The target was a DUF402 domain-containing protein from Butyrivibrio.

Target sequence: MLEVKEKNLDRREWYNDTQRDFKCMYQKDEYFEGGVGLITFTGLTEPEMVDSPKGKLCIADNGYQWLEIAPKDGNYVITSMFREGKIFQHYVDITLRNDIAENGDAKFYDLFLDVVVSEDGKTQTIDQNELEEAYNDGVITKEELELARKAAGDVLKLLDKNKDMLEQKIIEYRRILSESL

Starting minibinder: GENYMILNKLKDLEDEEVEAIAEKYDPGLEDFAGTLTYFFATMSPQDYGIDPDEATEEELEEALFEYLKEEAPDVDEEDIEGFIEDIFELAR

Structure prediction before any mutation:
């Protein structure tokens, strides 16, 4: 049976302190308010490989970074994955809500649906079947199903209309956190 | 082609525009303003028997009608039909 899972910006569900460094900040500017996190992988024993339309993709290896943003009033979390200082993927979790701490760390509640922007710039939505199954099994309400669909649509519009500006902000946040103590 | 253009416009409708059209027909349709982008972006040939990139306008209208009939069962079919007609007119 599927369930709504709590996740954390520091990804403590999958990684511990020997495997990655985590820094975060609460950010408020003209275009964004919310939590911002930076993961730097340092102690992985093997690369993290996932399936992609073009074959296996390495999403984490030592020296890789994940820059994560969790909007205060949004239903999504963006993880922008960096390899050698360049973004190669955006992975967007659709969320029921984001609980953001004063220091910018965050918890979020995964609503199954994800939006992925590949290195070539193509965008796709994945795991629609898991969202539907969760609804049909009574794990989420009709209202939560509709919230997930709306949030994914809003993310798709954001990525279509504002990708370059979003990436510039993400690169800026990475620089700020990389330089922080 | 022309199918490619209307599909892109349908995926890009503003929430306020869709909500205004929904108000003409039934308040139960207002909740779908944000989900039209999702629907047209994630259509699967297996789910609707059509390829959205090659579908005719009529096929897209029929797919949306079946979707709304299932998702908004308390809305009269005449109101769904009117809503869809106005949505597609906006996208033309």
């Amino acid at each position: 049976m599927l369930e709504v899972k709590e996740k954390n910006l520091d990804r403590r569900e999958w990684y511990n302190d020997t495997q990655r460094d985590f820094k975060c900040m609460y950010q408020k500017d003209e275009y964004f308010e919310g939590g911002v996190g930076l993961i730097t992988f340092t102690g992985l024993t093997e690369p993290e490989m996932v399936d992609s339309p073009k074959g296996k993709l390495c999403i984490a290896d030592n020296g890789y970074q994940w820059l994560e943003i969790a909007p205060k009033d949004g239903n999504y979390v963006i993880t922008s994955m960096f390899r050698e200082g360049k973004i190669f993927q955006h992975y967007v979790d659709i969320t029921l809500r984001n609980d953001i701490a004063e220091n910018g760390d965050a918890k979020f509640y995964d609503l199954f649906l994800d939006v992925v922007v590949s290195e070539d710039g193509k965008t796709q939505t994945i795991d629609q079947n898991e969202l539907e199954e969760a609804y049909n099994d009574g794990v989420i309400t009709k209202e939560e199903l509709e919230l997930a669909r709306k949030a994914a649509g809003d993310v798709l519009k954001l990525l279509d209309k504002n990708k370059d500006m979003l990436e510039q902000k993400i690169i800026e946040y990475r620089r700020i956190l990389s330089e922080s103590l | 082609g022309e199918n490619y253009m209307i599909l892109n416009k349908l995926k890009d409708l503003e929430d306020e525009e869709v909500e205004a059209i929904a108000e003409k027909y039934d308040p139960g349709l207002e909740d779908f303003a944000g989900t039209l982008t999702y629907f047209f972006a994630t259509m699967s040939p297996q789910d609707y028997g059509i390829d959205p990139d090659e579908a005719t306008e009529e096929e897209l209208e029929e797919a949306l009608f079946e979707y709304l009939k299932e998702e908004a069962p308390d809305v009269d079919e005449e109101d769904i039909e009117g809503f869809i007609e106005d949505i597609f007119e906006l996208a033309r």

All structures were predicted, and every outcome came from comparing modelled interfaces rather than from measurement.

## Candidate 1

Replacing binder Thr37→Phe in the starting design, the first template, was computed to be unfavorable. The threonine, on the binder's third helix, had rested against target Gly153 and Lys157. The variant could not be placed reliably, perhaps because the ring was too large for that close approach.

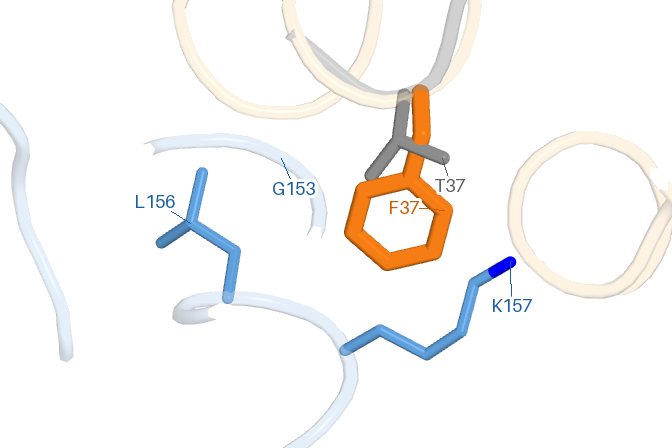
Thr37→Phe, with the old side chain in gray, the new in orange, and target Gly153, Leu156 and Lys157 in blue. Dashes in these pictures mark polar contacts in a single prediction; only those that persist from model to model count as bonds in the text.

## Candidate 2

The calculation disfavored Gly34→Val + Thr37→Phe + Tyr67→Phe. Binder Gly34 had grazed target Arg149, Lys150 and Gly153, while Tyr67, on the fourth helix, had hydrogen-bonded to that arginine. No dependable arrangement emerged, and either the added bulk or the lost hydroxyl could have contributed.

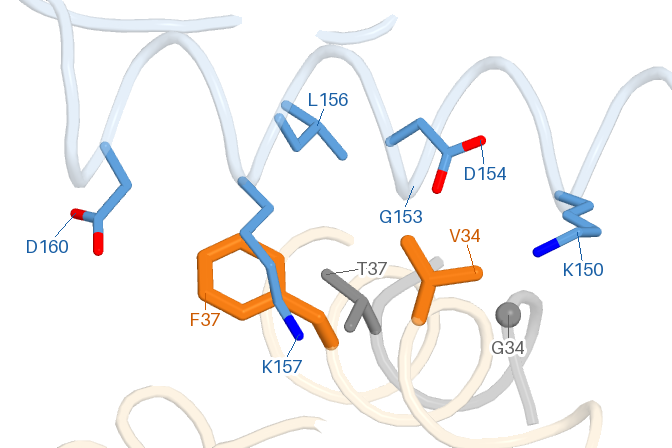
Thr37→Phe and Gly34→Val among target residues including Lys150, Gly153 and Lys157.

## Candidate 3

With Phe32→Leu, predicted affinity rose sharply, and this became the template. On the third helix, leucine packed against target Glu146, which phenylalanine had only brushed. Binder Thr35 also reached Glu146 and Thr37 gained a hydrogen bond to target Lys157, although Tyr67 lost its bond to target Arg149. The smaller side chain may have let the helix settle better.

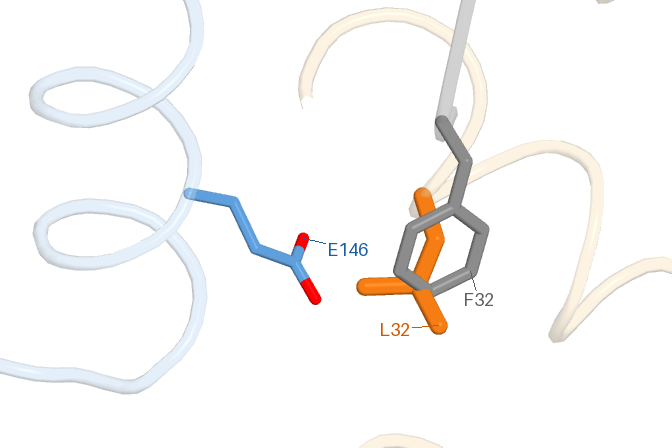
Phe32→Leu beside target Glu146.

## Candidate 4

Asp12→Asn + Thr35→Ser + Asp47→Glu was predicted to be very harmful. Binder Asp12, on the first helix, had formed a salt bridge with target Lys161, and Thr35 had leaned on target Glu146 and Arg149. The binder's loop residue Asp47 had no lasting partner. Without a reliable model of the complex, no single replacement could be blamed.

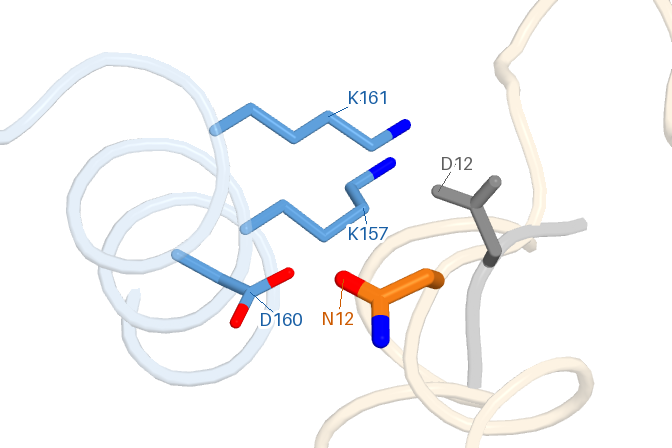
Asp12→Asn with target Lys157, Asp160 and Lys161.

## Candidate 5

The modelled interface deteriorated greatly with Glu30→Lys + Thr35→Ser + Leu60→Phe, and the binder's placement became uncertain. Of these positions, only Thr35 had steadily touched the target. Serine removed its methyl group, but indirect effects of the other replacements were also possible.

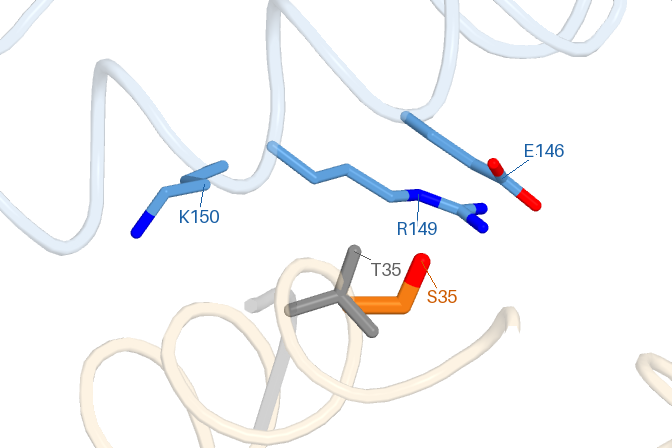
Thr35→Ser with target Glu146, Arg149 and Lys150.

## Candidate 6

Asp12→Asn + Ala33→Ile + Thr35→Ser was favored by the calculation, and all three entered the template. Where threonine had packed, Ser35 hydrogen-bonded to target Glu146 and Arg149, and both it and binder Gly34 made backbone hydrogen bonds with Glu146. Asn12 held target Lys161 through a hydrogen bond instead of a salt bridge, and Ile33 lightly touched target Glu146 and Lys150.

Elsewhere, binder Tyr38 gained a hydrogen bond to target Thr125, while binder Leu13 and Asp15 released target Lys157 and Leu32 left Glu146. Two of these replacements had appeared in candidate 4, so their value apparently depended on the surrounding sequence.

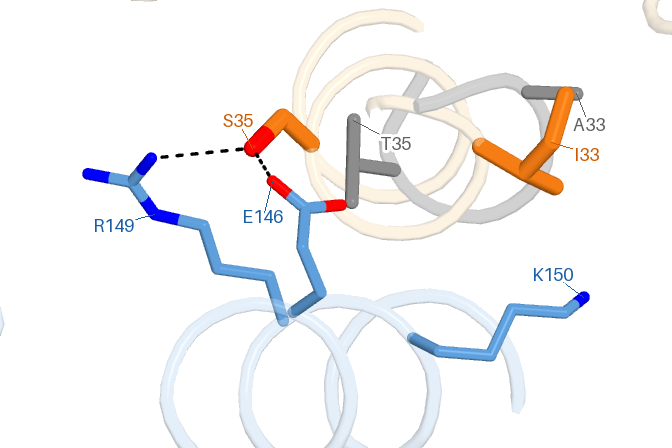
Thr35→Ser and Ala33→Ile with target Glu146, Arg149 and Lys150.

## Candidate 7

Predicted affinity fell steeply with Asp31→Tyr + Thr37→Gln + Tyr67→Asp. Binder Thr37 had sat against target Lys150 and Gly153, whereas the other two positions made only glancing contact. No trustworthy complex was obtained. Glutamine may have been too long for the site, though its effect was not isolated.

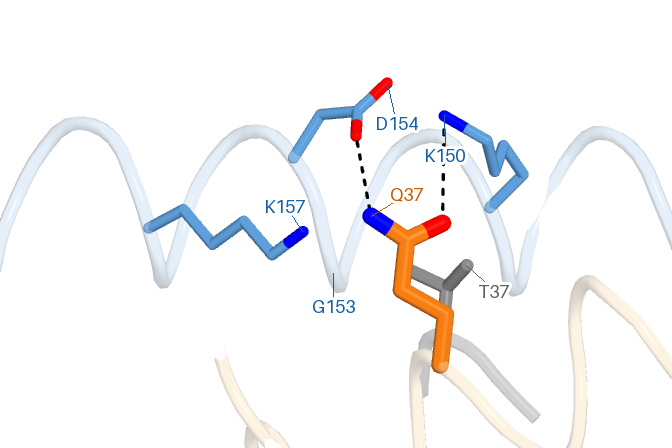
Thr37→Gln with target Lys150, Gly153, Asp154 and Lys157.

## Candidate 8

Gly34→Tyr + Asp47→Arg + Glu71→Asp was computed to be strongly unfavorable. On the binder's fourth helix, Glu71 had bridged target Lys142 and Arg149, but the shorter aspartate reached only the arginine. Tyr34 lay against target Lys150, and binder positions 34 and 35 lost their backbone bonds with target Glu146, suggesting that the ring displaced the helix. Arg47 paired with target Glu132 but also approached the like-charged Arg149.

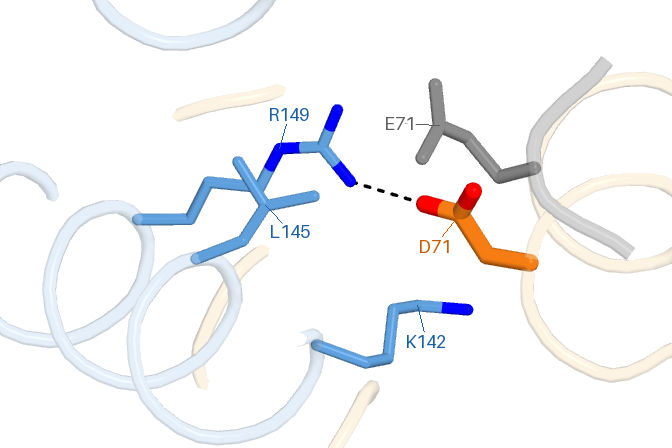
Glu71→Asp with target Lys142, Leu145 and Arg149.

## Candidate 9

With Pro45→Ser + Asp47→Glu + Leu60→Phe, the modelled interface improved, giving a new template. Glu47 just reached target Thr125 and Gln128, while Ser45 in the loop and Phe60 on the fourth helix had no steady target partner. These contacts did not explain the gain. It may have been indirect, since binder Lys11 now lay against target Lys157 and formed a salt bridge with target Asp160.

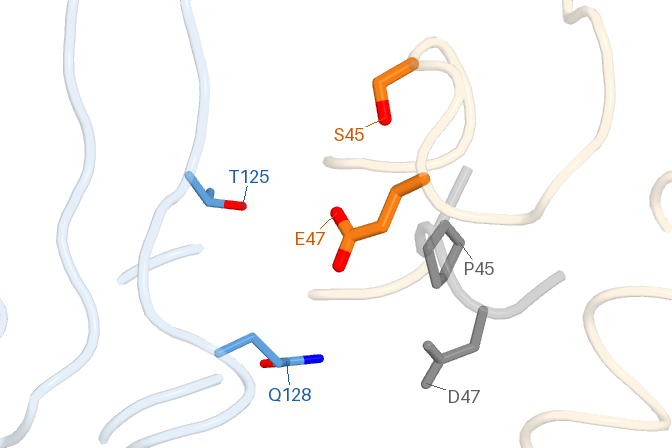
Asp47→Glu and Pro45→Ser with target Thr125 and Gln128, the old binder overlaid on the new pose.

## Candidate 10

The calculation heavily disfavored Lys11→Leu + Gly34→Val + Ala41→Phe. Leucine could not keep the salt bridge to target Asp160, and Val34 traded the backbone bond with target Glu146 for packing. Binder Ala41 had fitted against target Gly153 and Leu156, whereas phenylalanine met target Thr123, Gln124 and Leu156. The binder shifted, possibly to accommodate the bulk, and its Ser35 lost its bonds to Glu146.

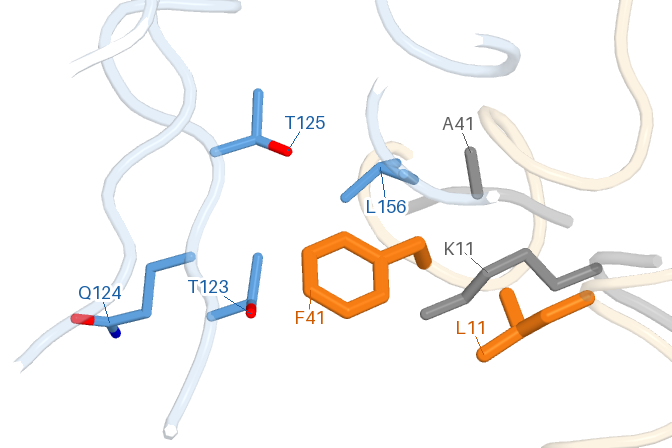
Ala41→Phe and Lys11→Leu with target Thr123, Gln124, Thr125 and Leu156, the old binder overlaid on the new pose.

## Candidate 11

Gly34→Glu + Tyr38→Gln + Glu71→Lys brought a large fall in predicted affinity. No reliable placement was found, but the old contacts suggested several problems. An acid was introduced near target Glu146, the ring covering target Leu113 and Ala152 was removed, and a positive charge replaced the partner of target Lys142 and Arg149.

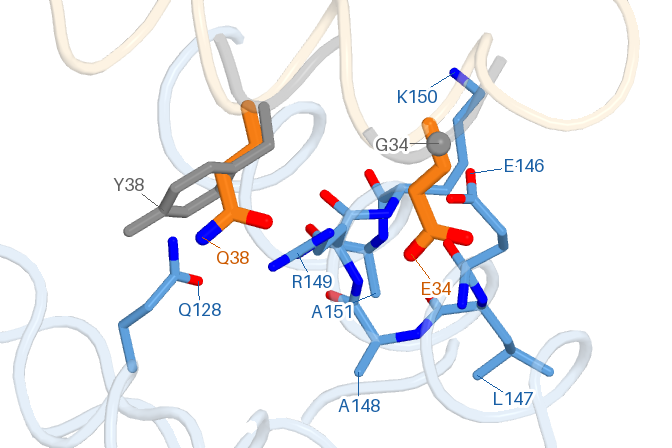
Tyr38→Gln and Gly34→Glu overlaid on the earlier design's pose, with target residues including Gln128, Glu146, Arg149 and Lys150.

## Candidate 12

On its own, Ser35→Asp was predicted to be highly harmful. Aspartate gained salt bridges to target Lys142 and Arg149 and kept the backbone bond with target Glu146, but put a negative charge beside that glutamate. Binder Lys11 and Tyr38 also lost packing against target Lys157 and Leu113, respectively. A neutral hydroxyl probably suited this mixed-charge site because it could both donate and accept hydrogen bonds.

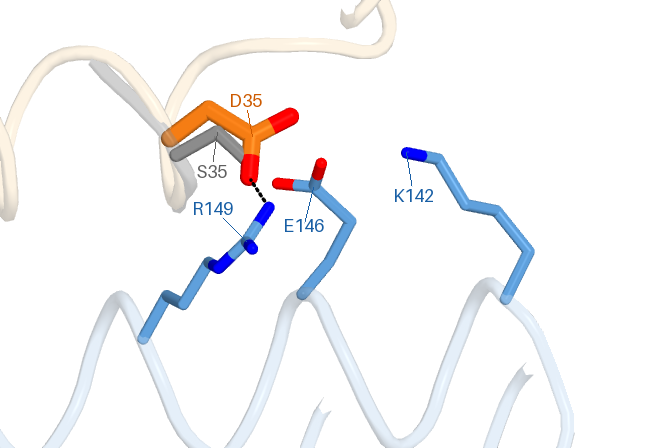
Ser35→Asp with target Lys142, Glu146 and Arg149.

## Candidate 13

The modelled interface deteriorated with Tyr38→His. Tyrosine had spanned target Leu113, Thr125, Gln128, Arg149 and Ala152. Histidine preserved the hydrogen bond to Thr125 but no longer packed against Leu113 or Gln128, although binder Glu47 gained a bond to the latter. The larger ring's reach therefore seemed to matter.

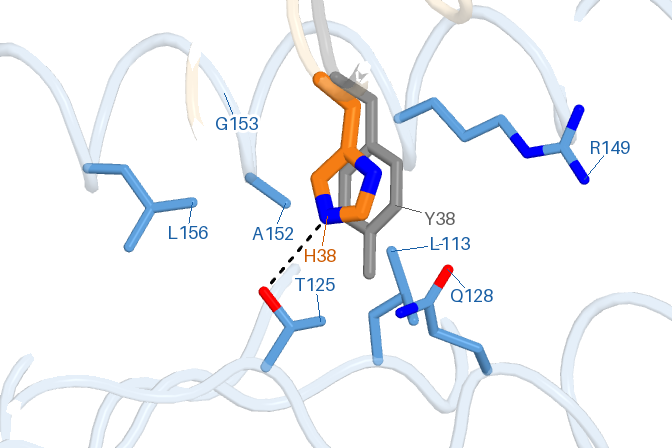
Tyr38→His among target residues including Leu113, Thr125, Gln128, Arg149 and Ala152.

## Candidate 14

Thr37→Asp was strongly disfavored by the calculation. Threonine had nestled against target Lys150 and Gly153, and the variant yielded no convincing complex. Because aspartate is similar in size, the likelier costs were burying a charge or losing the methyl group, despite the lysines nearby.

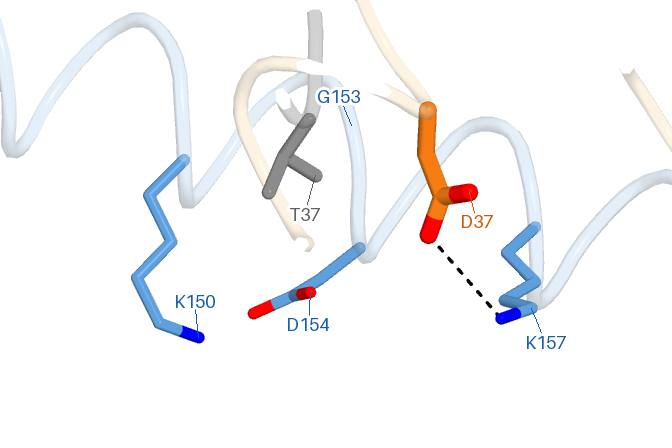
Thr37→Asp with target Lys150, Gly153, Asp154 and Lys157.

## Candidate 15

For Ile33→Ala + Thr42→Val + Glu71→Asn, the computed effect was very unfavorable. Ala33 no longer reached target Lys150, and neutral Asn71 gave up the salt bridges to target Lys142 and Arg149. Val42 packed against target Thr125, but the binder moved, and its Lys11 and Asn12 lost their bonds to the target. The missing charge was a plausible but unisolated cause.

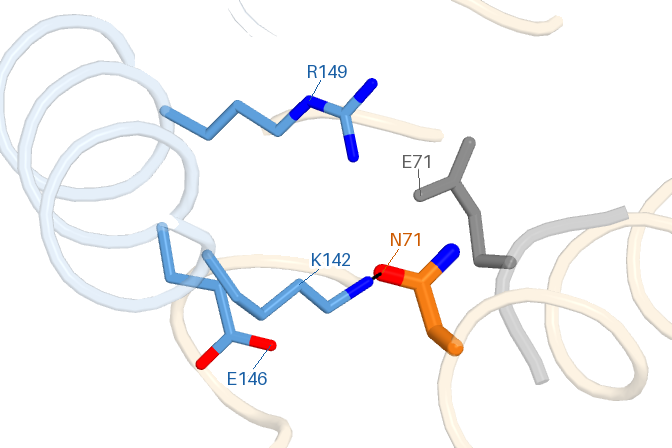
Glu71→Asn with target Lys142, Glu146 and Arg149.

## Candidate 16

Predicted affinity fell with Ile33→Phe. Both side chains rested on target Lys150, so the local contacts offered little explanation. Farther away, binder Lys11 lost its packing against target Lys157, while Asn12 gained packing against target Lys161.

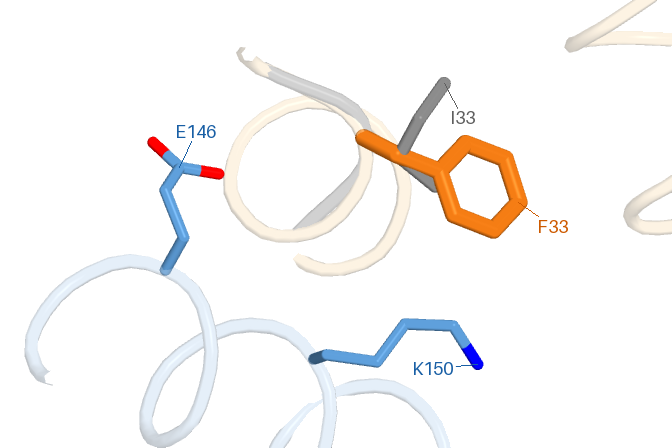
Ile33→Phe with target Glu146 and Lys150.

## Final design

Candidate 9 was the best overall, with a confidently modelled interface and a predicted affinity far above that of the start. It carried Asp12→Asn + Phe32→Leu + Ala33→Ile + Thr35→Ser + Pro45→Ser + Asp47→Glu + Leu60→Phe.

Final sequence: GENYMILNKLKNLEDEEVEAIAEKYDPGLEDLIGSLTYFFATMSSQEYGIDPDEATEEEFEEALFEYLKEEAPDVDEEDIEGFIEDIFELAR

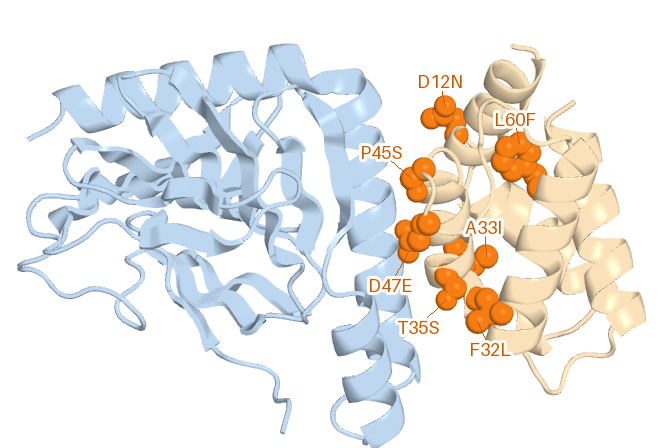
The final complex, with the target in pale blue, the binder in pale orange and side chains differing from the start as orange spheres.

## What the predictions favored

The predictions favored a binder whose third helix lay close against the target helix bearing Glu146, Arg149, Lys150 and Gly153. Single replacements supported leucine over phenylalanine at binder position 32, isoleucine over phenylalanine at 33, small neutral hydroxyl side chains at 35 and 37, and tyrosine's broad ring at 38.

Evidence from combined replacements was less direct. It pointed to keeping binder Gly34 and Ala41 small, Glu71 long and acidic for target Lys142 and Arg149, and Lys11 positive for target Asp160, with Asn12 serving as a polar partner for target Lys161. The calculations argued against bulk at binder positions 34, 37 and 41, and against aspartate at 35 or 37, even with positive target residues close by.